# Fitting a helical minibinder to an oily, acidic patch on a cyclase

A surface that mixes exposed hydrocarbon with carboxylates poses an awkward problem: a partner has to cover the oily parts without stranding the charges away from water. The site here, on an adenylate/guanylate cyclase domain-containing protein from Rhodocyclales, sets phenylalanines and valines among aspartates and glutamates. All structures and outcomes below are computational predictions, untested by experiment.

Target sequence: MNSVPSSRTAECVVLFADLAGSTQLYERLGNREAFARVDRCLKAMQAVVVGNGGRVVKLTGDGLMAVFAEPGPVVDATIGITFEIGELRSGSDAPMDIRVGFHYGPVLENEDDVFGETVNIAARLCELASPGRALTTSETAARLSRGKQRVLRQLPSRPLKGINRPIELWELVCDDVGKVTAVFEGFDLGQASHELHLGFGDRQWTLCESSPSLSIGRERTCDVPLRDELSSRRHCYIEERNGKFALVDCSSNGTFVTSSDGRTVILHREELVLVDSGWITFGQPRGPGVAELSYRCSVELAPQALYR

Starting binder, 69 residues: SIDDMQKEAHMEILKVERDVHDEEERKRLQKILQEKAKRIAEAIQRQPKPDPKQILVIKLLMRMIRKLV

A model of the two together, with the target as the first chain:
């Protein structure tokens, strides 16, 4: 009986990271300088992976594939990779940035390589991620400490190419305060105050813990009155949840969120934690003549003595 | 109108007052972050091998301090 090559099943987190926009780097800098820049980035990413207890399985051109035994260190590595690539950019407006995808699940190990659906899902997440963003799954998020779960937001589920079921997506979304808190679990920076600044026409609102909610719709009792017939009477609302601001769709035609990086998410009776900045439109996509609610997230650190 | 002009001037005064308040808070936060970074740096110096997580935290704190300047 012929033996199968030595292989075993295991569970781990598979991570893919790649440099988005590296083609434009070659065009801007020429082959020699772009290659040197990409090489430095790859070396920095490998050092971060190894330093967080991961194993680099292989380089994938302008990226890498790695495995980790536990999801916590993967979050730390992802934060570390994005930090290091950000520091290595020369301040250029080049579109190059890092994309990351990671997923926990069963793998088939053969020699030093890994195979299976877990690998395919992680790769698809990396391809789906916007530059500078990191995606993971509910399977992965469920295995994180509460502190690390706090730096993730759930996105609407969607199908991935080659996967025969919808995948529940999560995105790593944190400012520097959140990153410090997640990496150094239990680290307390004192009193953090999270605010959401909103604008609609010449009206403005600030949400925070003490003013935690905002209703949006055509109904006259809503805080943000809408007039377009594509919007619902009680279209959506925003509420503060433990330092985050969740936008919750209640509409017939959906709520459209356009991030400042151009990514658009459509909510259909779903919710989304708002991050960074962007625009919200109601019942229709953002465009000329379409009324839009602008938003901007901020984090303030207050003196600890004033709150004790 | 005169009322509108007075409202606009009042709003500008409030913006200035907020900016001064924010600067005082920024300086206090900067001091807090510097003290936390100092404690972690001292802990790293007592270790035979630096903890990569502590190094990353210091780098993040230094970036936050730079943003407050």
């Amino acid at each position: 009986m012929n033996s199968v090559p030595s292989s075993r099943t295991a569970e781990c987190v598979v991570l893919f990271a790649d440099l988005a926009g590296s083609t434009q780097l070659y065009e801007r800098l020429g082959n020699r300088e772009a290659f040197a820049r990409v090489d430095r980035c790859l070396k920095a990413m490998q050092a971060v992976v190894v330093g967080n207890g991961g194993r680099v399985v292989k380089l994938t051109g302008d990226g890498l594939m790695a495995v980790f035994a536990e999801p916590g260190p993967v979050v730390d590595a992802t934060i570390g990779i994005t930090f290091e690539i950000g520091e290595l950019r020369s301040g250029s407006d080049a579109p190059m940035d890092i994309r990351v995808g990671f997923h926990y699940g069963p793998v088939l190990e053969n020699e030093d390589d890994v195979f299976g659906e877990t690998v395919n899902i992680a790769a698809r997440l990396c391809e789906l991620a916007s530059p500078g963003r990191a995606l993971t799954t509910s399977e992965t998020a469920a295995r994180l400490s509460r502190g690390k779960q706090r730096v993730l937001r759930q996105l609407p589920s969607r199908p991935l190419k080659g996967i025969n079921r919808p995948i529940e997506l999560w995105e790593l979304v944190c400012d520097d305060v959140g990153k410090v808190t997640a990496v150094f679990e239990g680290f307390d920076l004192g009193q953090a105050s999270h605010e959401l600044h909103l604008g609609f026409g010449d009206r403005q609102w600030t949400l925070c813990e003490s003013s935690p909610s905002l209703s949006i719709g055509r109904e006259r009792t809503c805080d943000v009155p809408l007039r377009d017939e594509l919007s619902s009477r009680r279209h959506c609302y925003i509420e503060e949840r433990n330092g985050k601001f969740a936008l919750v769709d209640c509409s017939s035609n959906g709520t459209f969120v356009t991030s400042s990086d151009g990514r658009t998410v459509i909510l259909h009776r779903e919710e989304l934690v708002l991050v960074d900045s962007g625009w919200i439109t109601f019942g229709q996509p953002r465009g000329p003549g379409v009324a839009e609610l602008s938003y901007r997230c901020s984090v303030e650190l207050a003196p600890q003595a004033l709150y004790r | 109108s005169i009322d509108d002009m007075q409202k606009e001037a009042h709003m500008e005064i409030l913006k200035v007052e907020r900016d001064v308040h924010d600067e005082e808070e920024r300086k206090r936060l900067q001091k807090i972050l510097q003290e936390k970074a100092k404690r972690i740096a001292e802990a790293i110096q007592r270790q035979p091998k630096p903890d990569p997580k502590q190094i990353l935290v210091i780098k993040l704190l230094m970036r936050m301090i730079r943003k407050l300047v």

Initially, binder helix 3 lies across target Phe83, Val180 and Val183, while helix 2 reaches the target loop around Phe187. Each candidate is built from, and compared with, the best design so far, the incumbent.

## 1. E35K

This charge reversal on helix 2 makes no appreciable difference in silico. The pose shifts, but neither glutamate nor lysine holds a steady contact with the target. The starting design remains the incumbent.

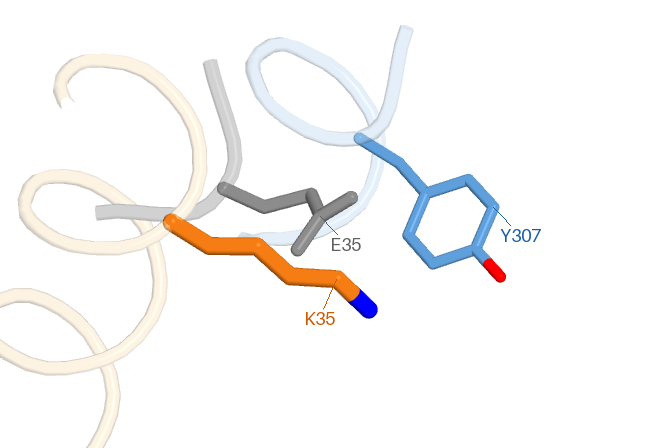
E35K near target Tyr307, with the old side chain in gray, the new one in orange and the target in blue. Here and below, any dashes link polar atoms that lie close in one sampled model; only those that persist from model to model count as bonds in the text.

## 2. P52T and R63L

Together, these helix 3 substitutions are predicted to destabilize the complex. Binder Pro52 normally rests on target Gly51, while Arg63 lies against target Phe83 and pairs with Asp176. Leucine cannot form that salt bridge, a plausible cost, but the candidate has no reliable placement and either change could be responsible.

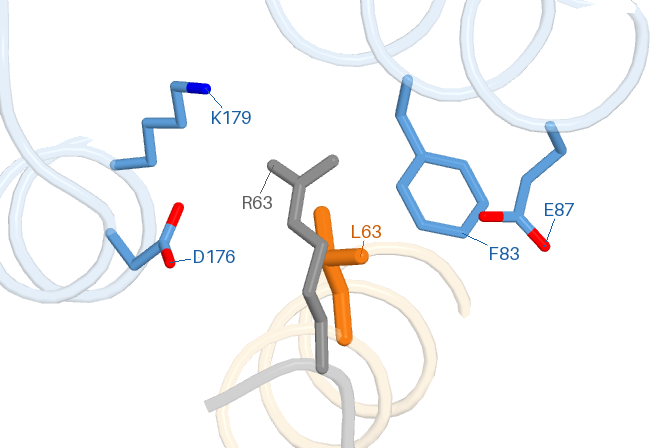
R63L with target Phe83, Glu87, Asp176 and Lys179.

## 3. L33V and V57N

This candidate underperforms badly in silico. Leu33, on binder helix 2, only grazes target Leu189 and Leu301, whereas Val57 on helix 3 sits against target Val183 and Phe184. A polar amide on that oily surface seems the likelier culprit, although the substitutions are not separated and no dependable pose emerges.

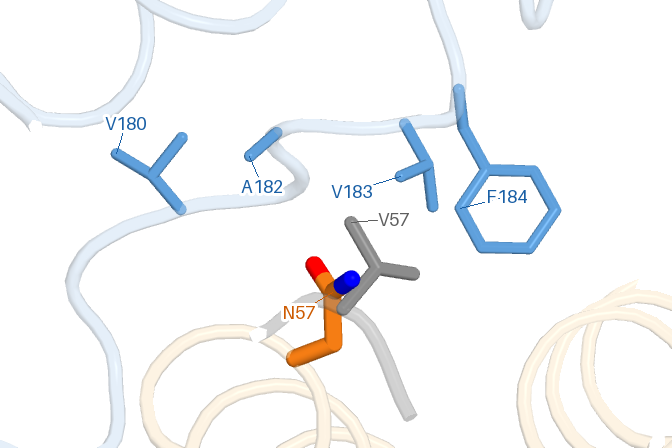
V57N beside target Val180, Val183 and Phe184.

## 4. M64E and K67E

With two new glutamates near the end of helix 3, the binder is predicted to bind more weakly. Its Met64 touches target Asp176 and Val177, and its Lys67 forms a salt bridge to the same aspartate. Repulsion between acids is a reasonable inference, though the candidate's position is too uncertain to show it.

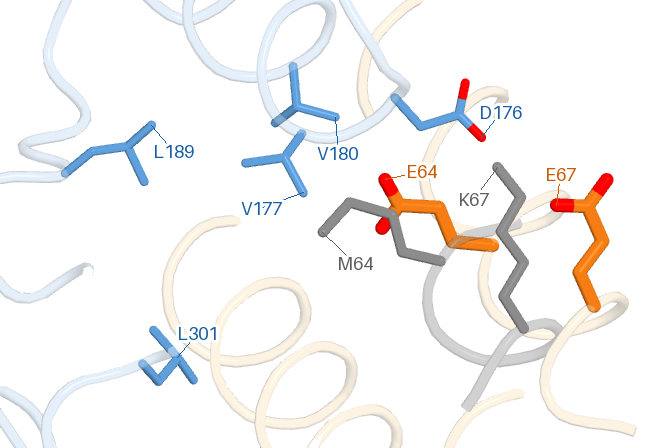
M64E and K67E with target Asp176, Val177 and Val180.

## 5. Q6M and K7N

This helix 1 pair outperforms the incumbent in silico, and both are carried forward. Neither original residue engages the target steadily, but Met6 and Asn7 both meet target Phe187. Methionine's flexible, nonpolar chain is well suited to an aromatic face, though the credit cannot be divided.

The pose also shifts. Binder Asp3, His10 and Met11 reach target Phe184, Val180 and Leu189, respectively, while helix 2 gives up contacts from Leu29 and Lys36. Helix 1 appears to take over the target loop.

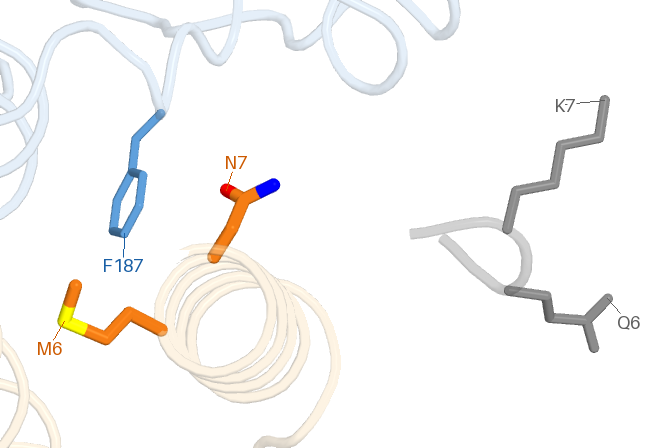
Q6M and K7N at target Phe187, with the old binder laid onto the new pose.

## 6. M64F

An aromatic ring at this helix 3 position is predicted to weaken binding, so methionine stays. The side chain's contact moves from target Asp176 to Val177. Perhaps the rigid ring cannot follow the surface as methionine does.

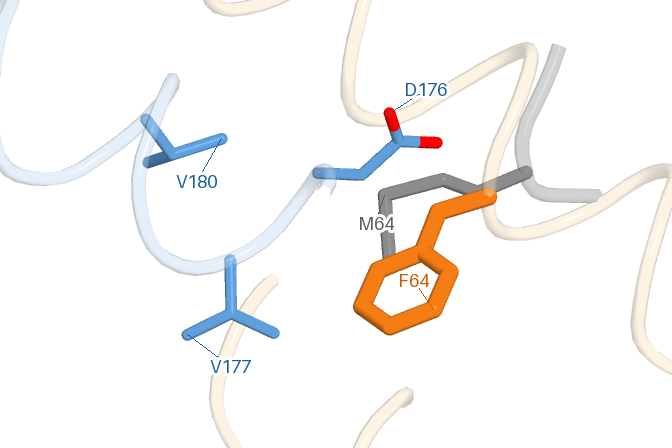
M64F beside target Asp176, Val177 and Val180.

## 7. L56N

The substitution is predicted to destabilize the complex severely. Leu56 on binder helix 3 covers target Gly80, Phe83 and Val183. Asparagine instead hydrogen-bonds to target Asn52, and binder Leu60 also loses target Phe83. The polar bond apparently cannot repay the lost nonpolar packing.

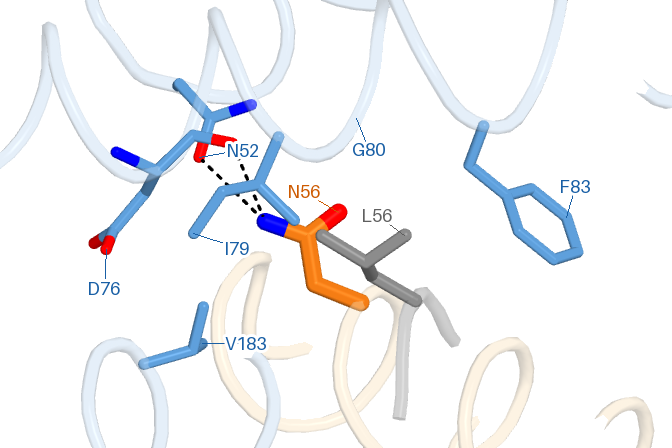
L56N among target Asn52, Gly80, Phe83 and Val183.

## 8. E17W

Tryptophan here on helix 1 underperforms by a wide margin in silico. Binder Glu17 has no persistent target partner, and the candidate cannot be placed with confidence, so the contacts leave this loss unexplained.

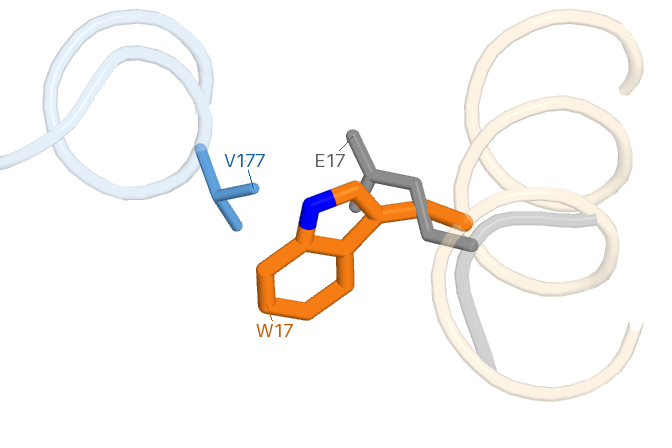
E17W near target Val177, with the variant laid onto the incumbent's pose.

## 9. D19E

Lengthening this helix 1 acid is predicted to stabilize the complex, making it the new incumbent. Aspartate has no steady contact, whereas glutamate reaches target Leu301, presumably thanks to its extra methylene. Elsewhere, binder Asn7 gains a hydrogen bond to the backbone of target Asp188, and binder Met11 settles against target Gly190, so the benefit may be spread along the helix.

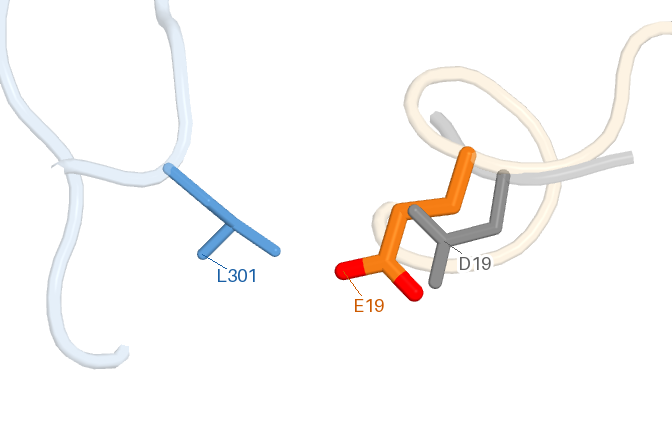
D19E beside target Leu301.

## 10. Q54A

Trimming this helix 3 side chain gives a candidate predicted to bind much more weakly. Neither the incumbent's glutamine nor the alanine touches the target consistently, so local contacts offer no explanation. The cost may be indirect: helix 1 rearranges, gaining some packing but losing Met6's hold on target Phe187 and Asn7's hydrogen bond to target Asp188.

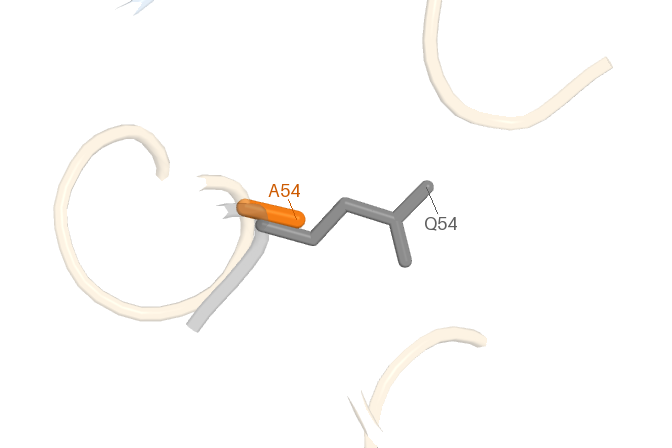
Q54A, with no target residue close enough to be drawn.

## 11. H10L

The candidate comes out about level in silico, and histidine is retained. On binder helix 1, His10 touches target Val180 and Phe187; leucine keeps Phe187 and exchanges Val180 for Leu189. Nearby binder residues gain packing on target Leu301 and Leu306, but binder Arg63 loses a salt bridge to target Glu87. The gains and losses may simply cancel.

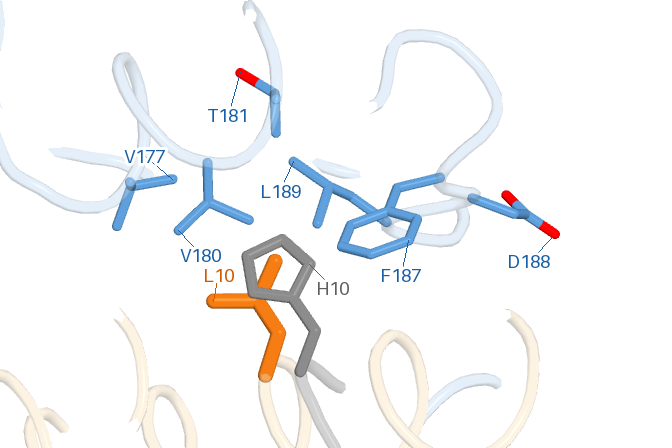
H10L among target Val180, Phe187 and Leu189.

## 12. L60I

With leucine's isomer on helix 3, the binder is predicted to bind more tightly, and the substitution is kept. Ile60 preserves the contacts with target Phe83, Lys179 and Val180 and adds Asp176. Binder Lys53 also gains a salt bridge to target Asp76, while binder Leu56 and Val57 pick up target Phe83 and Val180, respectively. Moving the branch nearer the backbone seems to seat the whole helix better.

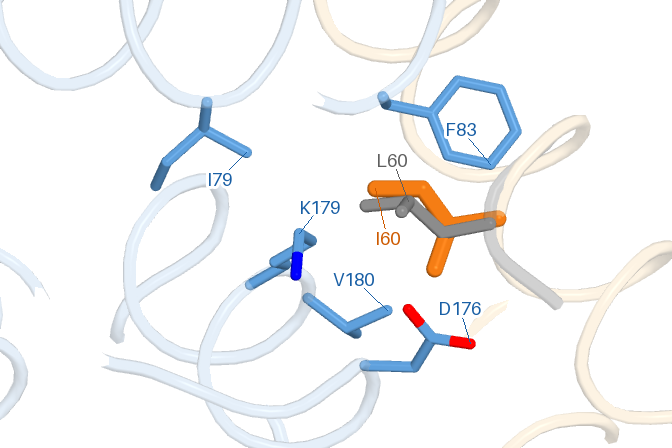
L60I among target Phe83, Asp176, Lys179 and Val180.

## 13. K15I

This helix 1 substitution underperforms in silico. Isoleucine reaches target Ala305 and Leu306, where lysine has no lasting contact. However, binder Met11 leaves target Asp188, binder Pro52 leaves target Gly51, and binder Lys53 approaches the like-charged target Lys148. The peripheral packing may come at the expense of the main interface.

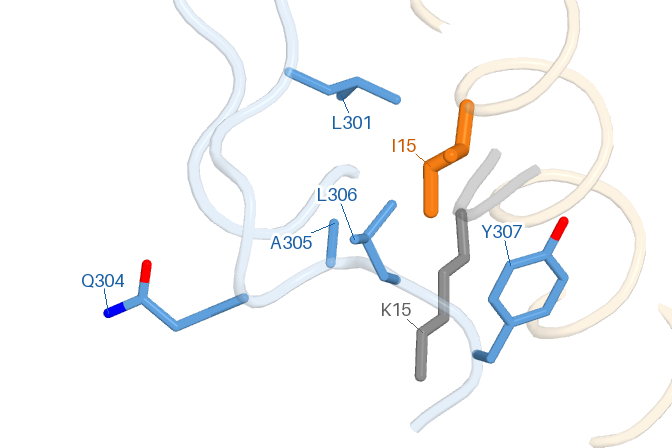
K15I with target Leu301, Ala305 and Leu306.

## 14. K53L and V57M

Predicted binding weakens sharply with this helix 3 pair. Binder Leu53 still touches target Asp76 but cannot pair with its charge as lysine does. Binder Met57 keeps target Val180 and Phe184 while losing Val183 and Phe187. An uncompensated acid, a poorer fit than compact valine provides, or both could account for the drop.

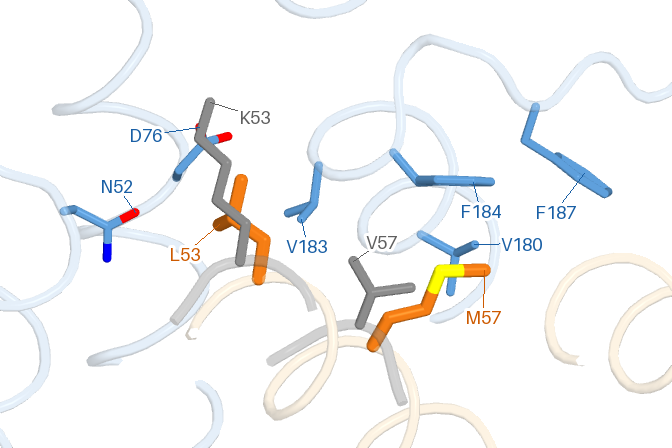
K53L and V57M with target Asp76, Val180, Val183, Phe184 and Phe187.

## 15. N7H and H10N

Swapping these helix 1 residues is predicted to destabilize the complex. Binder His7 preserves the contact with target Phe187 and the hydrogen bond to the Asp188 backbone. Binder Asn10 keeps target Phe187 but lacks histidine's contact with Val180 and its own bond to Asp188. That suggests the shorter side chain at position 10 is at fault, without isolating it.

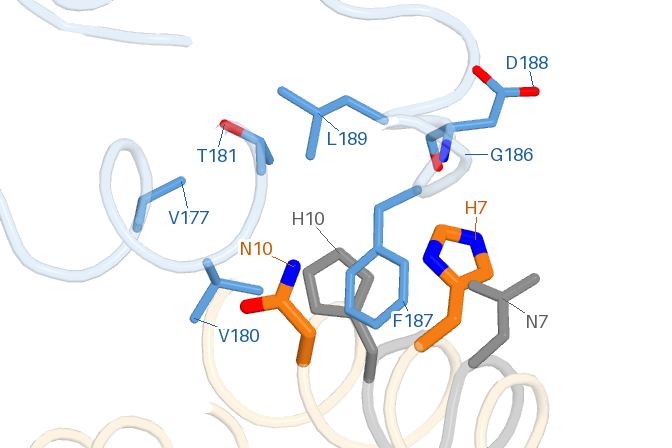
N7H and H10N beside target Val180, Phe187 and Asp188.

## 16. K53N and L56I

In silico, this helix 3 combination underperforms the incumbent. Binder Ile56 meets target Gly80 and Phe83 as leucine does, while binder Asn53 replaces the salt bridge to target Asp76 with a hydrogen bond. Losing the charge pair is the more visible explanation, though isoleucine's shape may also matter.

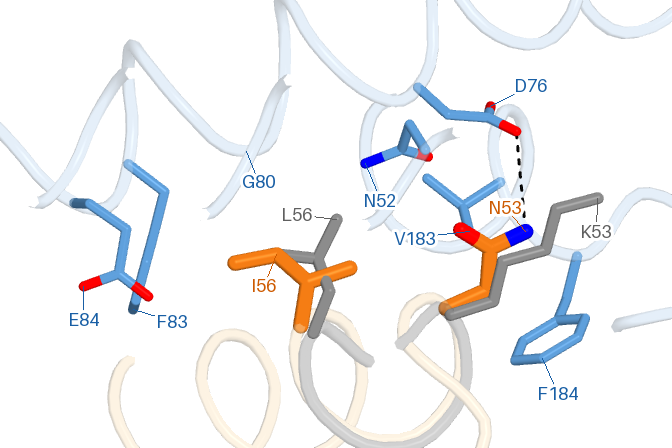
K53N and L56I with target Asp76, Gly80 and Phe83.

## What this target wants from a binder

The best design carries Q6M, K7N, D19E and L60I, and far outperforms the starting binder in silico.

Final sequence: SIDDMMNEAHMEILKVEREVHDEEERKRLQKILQEKAKRIAEAIQRQPKPDPKQILVIKILMRMIRKLV

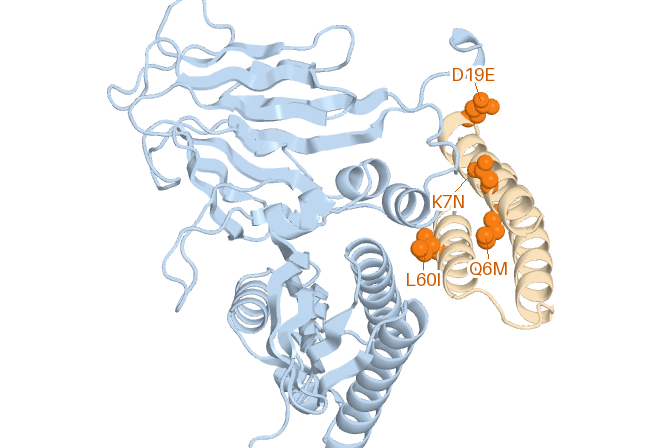
The final complex, with the target in pale blue, the binder in pale orange and the substituted side chains as orange spheres.

The predictions favor a branched, nonpolar center on binder helix 3, with Leu56, Val57 and Ile60 covering target Phe83, Val180, Val183 and Phe184. Around it they favor positive side chains: binder Lys53 pairs with target Asp76, binder Lys59 with target Glu84, and binder Arg63, Arg66 and Lys67 with target Glu87 or Asp176, or both. Flexible methionine is preferred to phenylalanine at binder position 64.

On helix 1, the favored arrangement gathers Met6, Asn7 and His10 around target Phe187, with the two polar side chains bonding to the target's Asp188 backbone. Farther along, the longer acid Glu19 reaches target Gln304 in the final model.

The predictions argue against polar residues in the oily center, acids facing target Asp176, and removal of the flanking positive charges, although several of these lessons rest on paired substitutions. Extra hydrophobic contact at the edge need not help, and binder Glu17 and Gln54 show that a residue can be costly to replace even when it has no steady target contact.